Substitutions in a nanobody against a GT-D fold-like protein

The target was a GT-D fold-like domain-containing protein from Bacillaceae.

Target sequence: MKQLTTEQVIHAIRTAVENKAPLSLVRIGDGENIVLAQQSVWPLKRIYQETWAKKAKKGKKGIFLPDIHLRNHMVKAVKNADIVGLLPNNDQKINAPSYLKRPLTNKIFAHFKLSPKVTCDATVMRECADNKHFWEIFRGKKILVMYEQAELWAEVLKRKYGVNVTMAIPFTHYNQLQSSMKTIQKSKQTFDVALLACGVNSVPLAYEIVRRTGKVAIDFGKPAKFMVLSH

Starting nanobody, numbered sequentially along the chain: QVQLQESGGGLVQSGGSLRLSCAASRNDVDIKWMGWYRQAPGNQRELVASIRHDGDTEYVDSVKGRFTISRDIAENTVYLQMNSLNPEDTAVYYCKGLIFFRGLFNAYWGKGTQVTVSS

Backbone model:
Amino acid sequence: MKQLTTEQVIHAIRTAVENKAPLSLVRIGDGENIVLAQQSVWPLKRIYQETWAKKAKKGKKGIFLPDIHLRNHMVKAVKNADIVGLLPNNDQKINAPSYLKRPLTNKIFAHFKLSPKVTCDATVMRECADNKHFWEIFRGKKILVMYEQAELWAEVLKRKYGVNVTMAIPFTHYNQLQSSMKTIQKSKQTFDVALLACGVNSVPLAYEIVRRTGKVAIDFGKPAKFMVLSH
Amino acid sequence: QVQLQESGGGLVQSGGSLRLSCAASRNDVDIKWMGWYRQAPGNQRELVASIRHDGDTEYVDSVKGRFTISRDIAENTVYLQMNSLNPEDTAVYYCKGLIFFRGLFNAYWGKGTQVTVSS
Repeated sequence: MKQLTTEQVIHAIRTAVENKAPLSLVRIGDGENIVLAQQSVWPLKRIYQETWAKKAKKGKKGIFLPDIHLRNHMVKAVKNADIVGLLPNNDQKINAPSYLKRPLTNKIFAHFKLSPKVTCDATVMRECADNKHFWEIFRGKKILVMYEQAELWAEVLKRKYGVNVTMAIPFTHYNQLQSSMKTIQKSKQTFDVALLACGVNSVPLAYEIVRRTGKVAIDFGKPAKFMVLSH
Repeated sequence: QVQLQESGGGLVQSGGSLRLSCAASRNDVDIKWMGWYRQAPGNQRELVASIRHDGDTEYVDSVKGRFTISRDIAENTVYLQMNSLNPEDTAVYYCKGLIFFRGLFNAYWGKGTQVTVSS
């Protein structure tokens, strides 16, 4: 297992984009851990004690718990990811109890026998979003964005970062995954890179986009919300 | 130092078959993608076939049904089986790999192997 620095993550993405080669980057935070823990390392009764899970049971967080199919989809996505973002043991950036972070990730990965060869910090995109070398990768490239307010995010990316967003797909729930993938696959020539800000659903989306189109898919995460809110 | 070594090129009659091999010089690398390219005189180098670490493959239309890319994970080797060859397949064939090694993700090229298909 090799943990990349932010600069090494930027370099890897640049290499994949410049060589028109597939690359998936997925990130495992507390929400992803809760989905992955369902009937694997925690019984459902234990899952529902978590505030995040109570919200997801009511349809918030882009899913309806319980969802064992989504859990298995995420396991497959992590197994096949090129870079897996993990929270460090003493993460203080994510507002969640420490037992939901790296300790739970370790139990999940032991249970499913997941051992990613290449990792980074799960919050890496917070640094990338403020790094001009990250955005320079996309110069002259066609970008797909997926987010609940995808068109607004596309406008921010075009205006502030000079990014050529050629496809914007609103995405709010896991049940949209198959229809979204049909659209994406039909239009694979319209984009080179997908930036995904779909919560826990970015994990299976990154996997499916790379698998079905051979493009680069990045679990971009929360910086998309910050960009939209600041405009 | 990661190096890619091609083998299996040569001269073959139209309708014949060849099997190209591409081996990485090290076993402690993470090969995410391998592709075969070819370059005929006067043309640009073009991708012919590729294989991802999960086994997913892609082919250019002109070789579909005739060429098969595969990998041997234990030997860290990628193959291109070329059947029903015709003179238009004559080219230098290059192996390209996208490889994580010591935290760096880079492209590596082999030196190329000549394939000549006579009529």

All structures, and all verdicts on whether a change helped, hurt or preserved binding, were computed rather than measured.

Round 1 tried D30Y/L98Y, and in the prediction this variant looked like a far worse binder than the starting design, the first baseline. The binder's Asp30, in CDR1, had formed a salt bridge with target Lys117, while Leu98, in CDR3, had rested against target Asn19 and Ala21. With both tyrosines present, the nanobody could not be placed reliably. Either the lost charge or the added bulk could have been responsible.

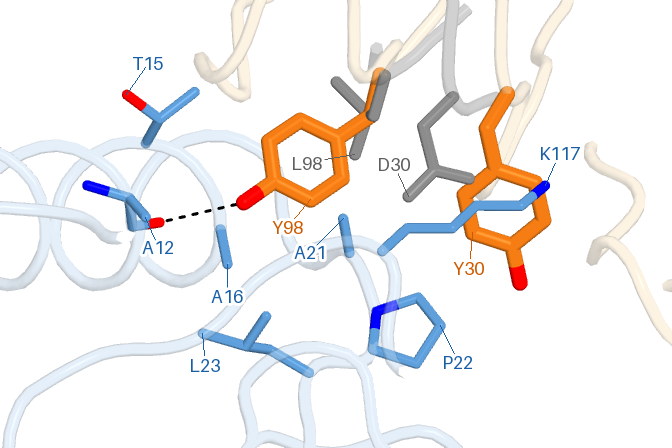
D30Y/L98Y near target Ala21, Pro22 and Lys117, with old side chains in gray, new ones in orange and target residues in blue. Dashes in these pictures mark polar contacts in a single prediction; some don't hold up in repeat predictions, and the text doesn't count them.

In round 2, the predicted effect of F105D/N106T on binding was severely detrimental. In CDR3, Phe105 had lain against Ala12, Thr15 and Ala16 of a target helix, its backbone hydrogen bonding to His11 and Thr15. The binder's Asn106 had also bonded to target His11. The variant had no dependable binding geometry. A charged aspartate was plausibly a poor match for that largely nonpolar surface, though the threonine may have contributed.

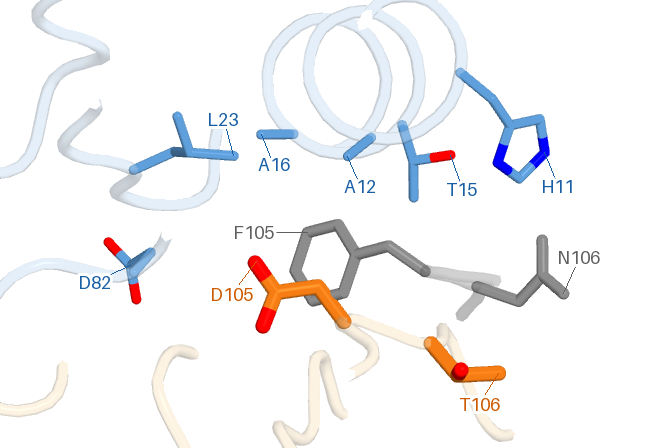
F105D/N106T beside target His11, Ala12, Thr15 and Ala16.

Round 3 evaluated K32R/L104Q, and the computed call was favorable. In CDR1, Lys32 had simply touched target Asp82, whereas Arg32 formed a salt bridge with it, despite sitting near the target's positive Lys117. In CDR3, Leu104 had grazed target Gln8 and His11, and Gln104 grazed only His11. Nearby contacts shifted too: binder Asp54 reached target Asn80, Lys96 bonded to the backbone of target Asn19, Leu98 moved from target Asn19 to Thr15, and Phe100 left target Ala12 and Ile83. The salt bridge was a tempting explanation, but neither substitution was tested alone. Both entered the baseline.

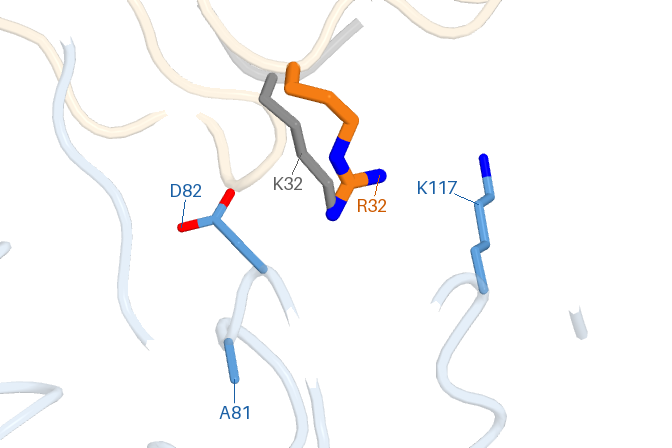
K32R with target Ala81, Asp82 and Lys117.

Round 4, E58I/Q104Y, went down as a predicted improvement on the baseline. Position 58, in CDR2, stayed at the fringe, with isoleucine just brushing target Gly214. Tyr104 settled against target Gln8 and His11, where glutamine had made little contact. A broad aromatic ring could cover that helix surface well, although its share of the gain was not isolated. The pair was carried forward.

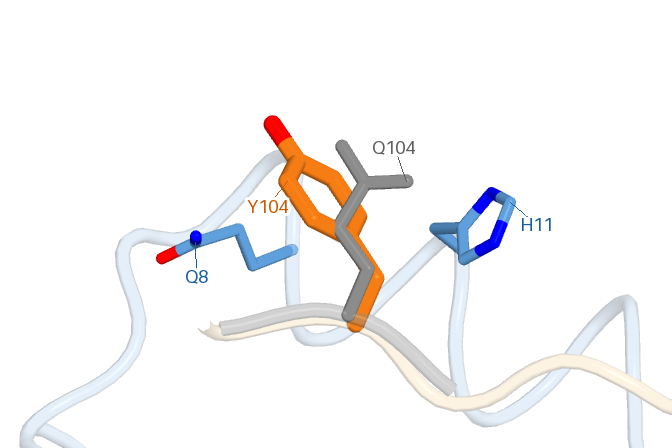
Q104Y next to target Gln8 and His11.

In round 5, A107K was predicted to make the nanobody a far looser binder. Ala107, in CDR3, had sat against target Asn19, and lysine did the same, so the contacts did not explain the drop. There may have been too little room for a long, charged side chain. The baseline kept its alanine.

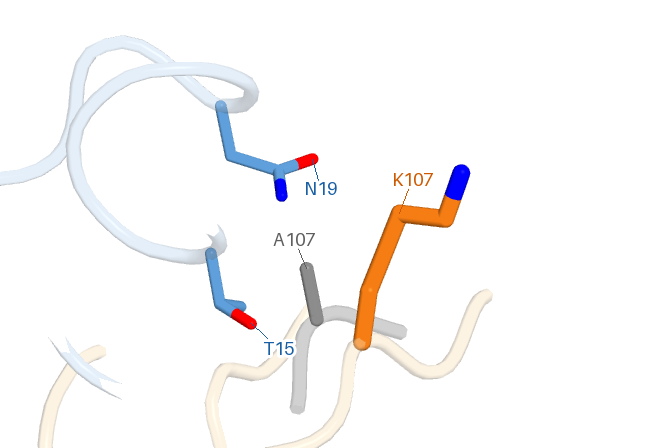
A107K beside target Thr15 and Asn19.

As a variant of the baseline, round 6's R52T was modelled as a weaker binder. Arg52, in CDR2, had leaned on target Pro22 and Val210, hydrogen bonded to the backbone of Asn80 and formed a salt bridge with Asp82. Threonine made no lasting contact, and the binder's neighboring His53 lost its hydrogen bond to target Asp82. Arginine's reach and positive charge both appeared to suit this site, and it stayed.

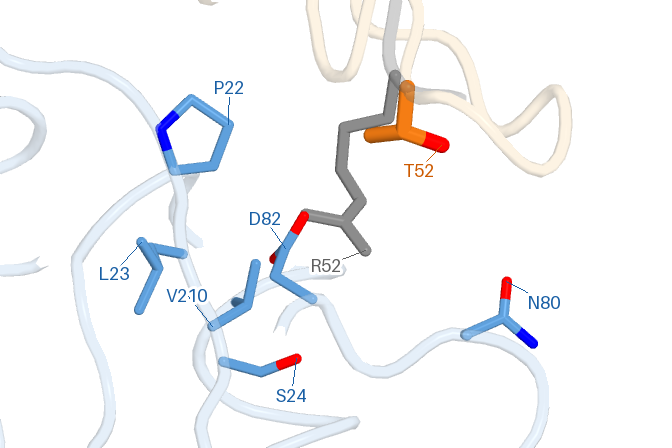
R52T among target Pro22, Asn80, Asp82 and Val210.

Round 7's R32F/D56N variant looked like neither a better nor a worse binder in the prediction. In the model of this baseline, Arg32 lay near target Lys117 without its earlier salt bridge. Phe32 removed that like-charge pairing and rested on target Asp82 and Val118. In CDR2, Asp56 had touched target Arg211, a contact Asn56 did not hold. The substitutions may have offset each other, or both may have mattered little. Neither was kept.

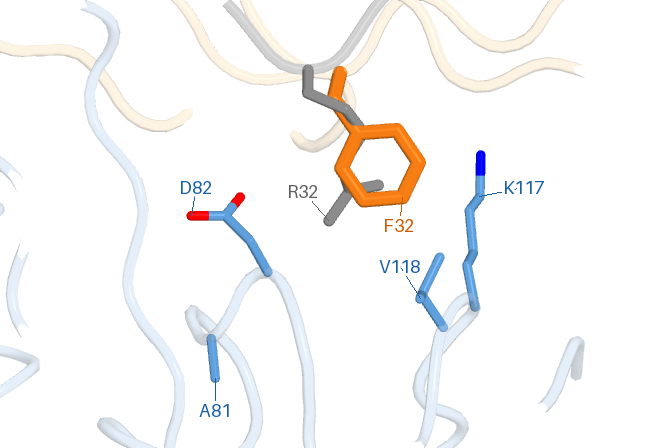
R32F near target Asp82, Lys117 and Val118.

In round 8, the computed effect of F105I/A107M on binding was strongly detrimental. By now the binder's Phe105 was reaching a hydrophobic patch made of target Ala12, Ile83 and Val118. Isoleucine preserved the backbone hydrogen bonds but, of that patch, touched only Ala12. Met107 still met target Asn19, and Leu98 gained target Ala16. A short, branched side chain at 105, crowding at 107, or both could have caused the loss, and the baseline stood.

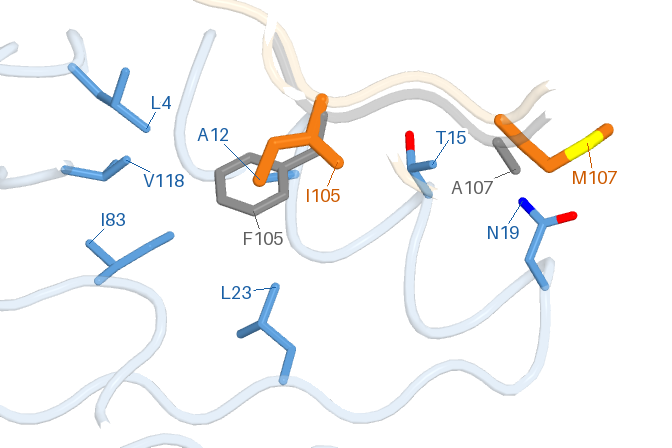
F105I/A107M with target Ala12, Asn19, Ile83 and Val118.

Round 9 evaluated M34I, and the predicted call was favorable. Neither methionine nor isoleucine at this CDR1 position made sustained contact with the target, so the interface offered no explanation. This residue usually points into a nanobody's core, and isoleucine may have steadied the loop carrying Arg32 and Trp33. Ile34 joined the baseline.

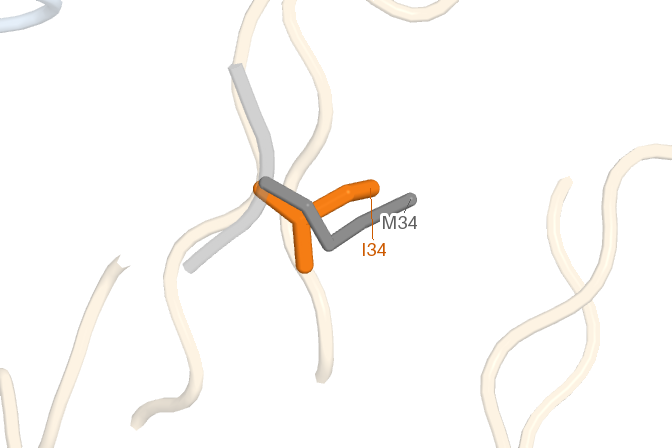
M34I in the binder, with no target residue close enough to be drawn.

Round 10, D54S/F105L, registered as essentially no change in predicted binding. In CDR2, Ser54 touched target Asn80 as aspartate had. Leu105 retained the backbone hydrogen bonds and lay on target Ala12 and Thr15, but gave up phenylalanine's contacts with Leu23, Ile83 and Val118. Elsewhere in the binder, Arg52 gained a hydrogen bond to target Ser24 and Leu98 picked up target Ala16 and Asn19, while Lys96, Phe100 and Gly103 lost contacts. An aromatic ring at 105 thus seemed dispensable, at least alongside Ser54. The pair was not adopted.

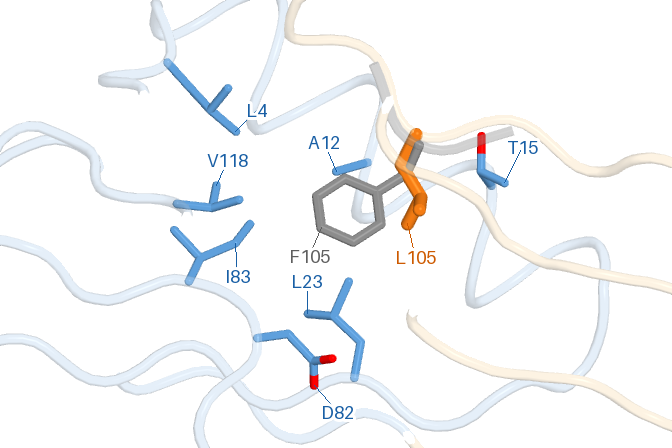
F105L among target Ala12, Thr15, Leu23, Ile83 and Val118.

In round 11, D54K/A107F was expected from the model to give a far looser binder. Lys54 touched target Lys79 and Asn80, and Phe107 spread across target Thr15, Asn19 and Ala21. Meanwhile, binder His53 lost its hold on target Asn80, and Arg32 traded its salt bridge with target Asp82, present again in this baseline, for a backbone hydrogen bond. Repulsion between the lysines or bulk at 107 may have nudged the binder out of position. Both substitutions were dropped.

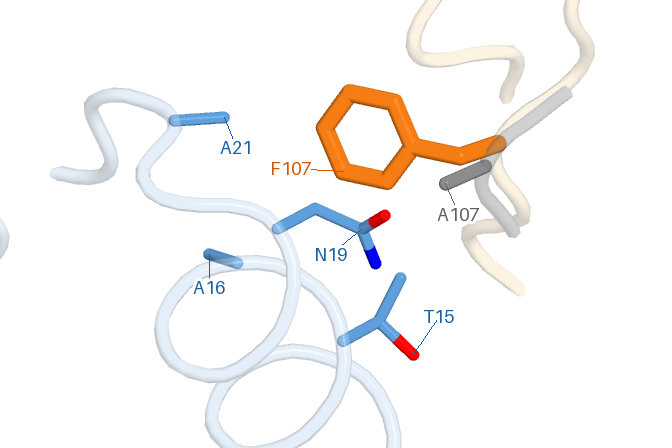
A107F beside target Thr15, Ala16, Asn19 and Ala21.

As a variant of the baseline, round 12's D54P was predicted to be about equally effective. Proline gave up the contact with target Asn80, while binder His53 lost its hydrogen bond to target Asp82 and Leu98 left target Thr15. Those interactions apparently mattered little, or proline's stiffening of the loop compensated. Asp54 remained.

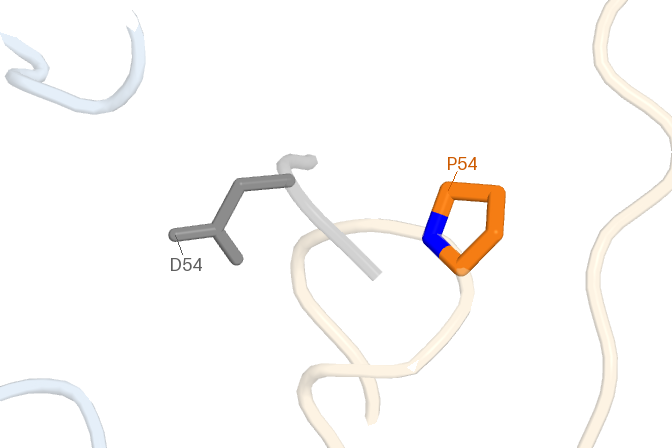
D54P with the old binder laid onto the new pose and no target residue near enough to be drawn.

Round 13's H53F/F100Y variant looked, computationally, no better or worse than the baseline. Phe53 still lay against target Asn80 but could not make histidine's hydrogen bonds to the Asn80 backbone and Asp82. In CDR3, Phe100 had touched target Lys2, Leu4 and Val118, of which Tyr100 kept only Val118, and binder Phe105 lost target Leu23. Similar rings seemed to be adequate stand-ins despite the sparser contacts. The baseline was unchanged.

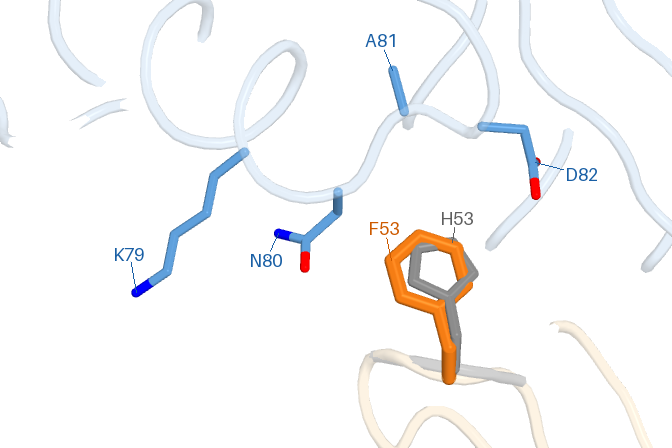
H53F near target Lys79, Asn80, Ala81 and Asp82.

In round 14, the modelled effect of F105Y on binding was detrimental. Tyr105 kept the backbone bonds to target His11 and Thr15 and the contact with Ala12, and added a hydrogen bond to the backbone of Asp82. It lost target Leu23, Ile83 and Val118, and binder Arg32 came close to target Lys117. Leucine had shed the same packing without a net penalty, albeit with a partner substitution, so the cost may have come from fitting a polar hydroxyl into a greasy site. Phe105 stayed.

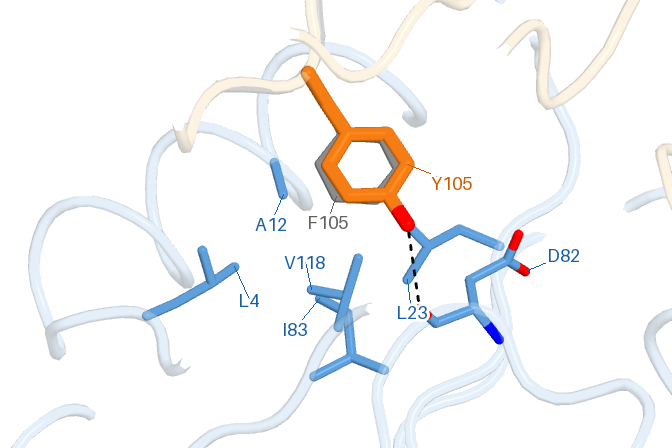
F105Y with target Ala12, Leu23, Asp82, Ile83 and Val118.

Round 15 evaluated F100E/A107T, and the computed call was unfavorable. Glu100 formed a salt bridge with target Lys2 and still touched Val118, but lost Leu4. Thr107 hydrogen bonded to target Asn19, while binder Lys96 lost a hydrogen bond to that same residue. Leu98 also left target Thr15, and Gly103 lost its backbone bond to target Gln8. The new polar contacts seemingly did not repay what they displaced, though neither substitution could be singled out. The pair was discarded.

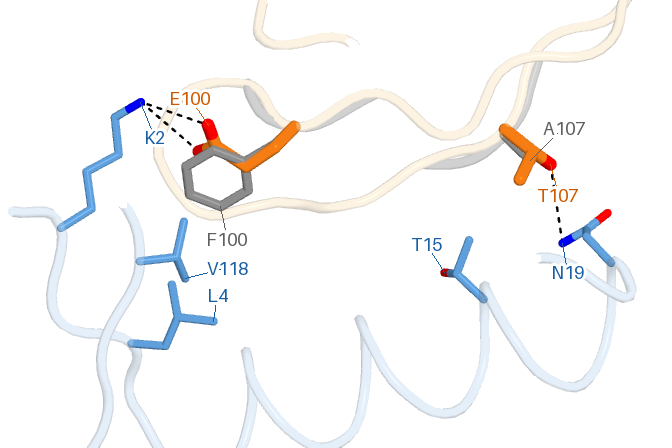
F100E/A107T near target Lys2, Leu4, Asn19 and Val118.

The best design overall was the baseline established in round 9. It carried K32R/M34I/E58I/L104Y relative to the starting nanobody and was predicted to bind far better, with a confidently modelled interface.

Final sequence: QVQLQESGGGLVQSGGSLRLSCAASRNDVDIRWIGWYRQAPGNQRELVASIRHDGDTIYVDSVKGRFTISRDIAENTVYLQMNSLNPEDTAVYYCKGLIFFRGYFNAYWGKGTQVTVSS

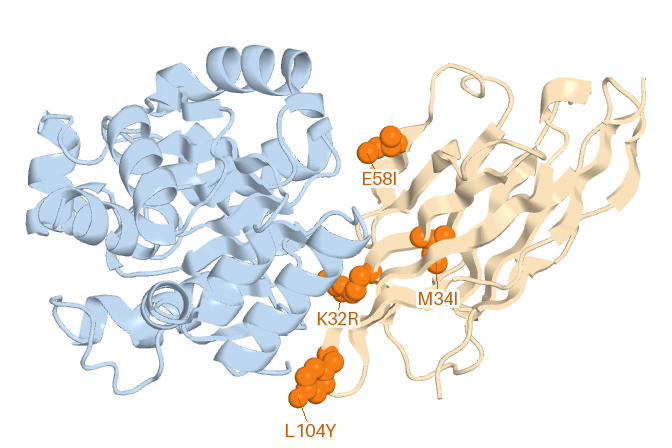
The whole final complex, with the target in pale blue, the binder in pale orange and side chains that differ from the start as orange spheres.

The predictions favored a binder that paired hydrophobic CDR3 packing with a polar grip on target Asn80 and Asp82. Binder position 105 suited a nonpolar side chain, with phenylalanine reaching target Ala12, Leu23, Ile83 and Val118, and leucine tolerated in one pairing. Around it, Leu98, Phe100 and Tyr104 supplied further packing, while Lys96 and Asn106 hydrogen bonded to target Asn19 and His11, respectively. On the polar side, the clearest preference was for long, positive Arg52. Binder positions 32, 53 and 54 were more forgiving, and isoleucine was preferred to methionine at 34, away from the target.

The predictions argued against shortening Arg52 to threonine, or placing tyrosine at 105 or lysine at 107. Every variant that enlarged Ala107 fared worse, though only lysine was tested alone, so a small side chain looked safest there. Paired substitutions also cast doubt on acidic residues at 100 or 105, isoleucine at 105, lysine at 54 and tyrosines at 30 and 98.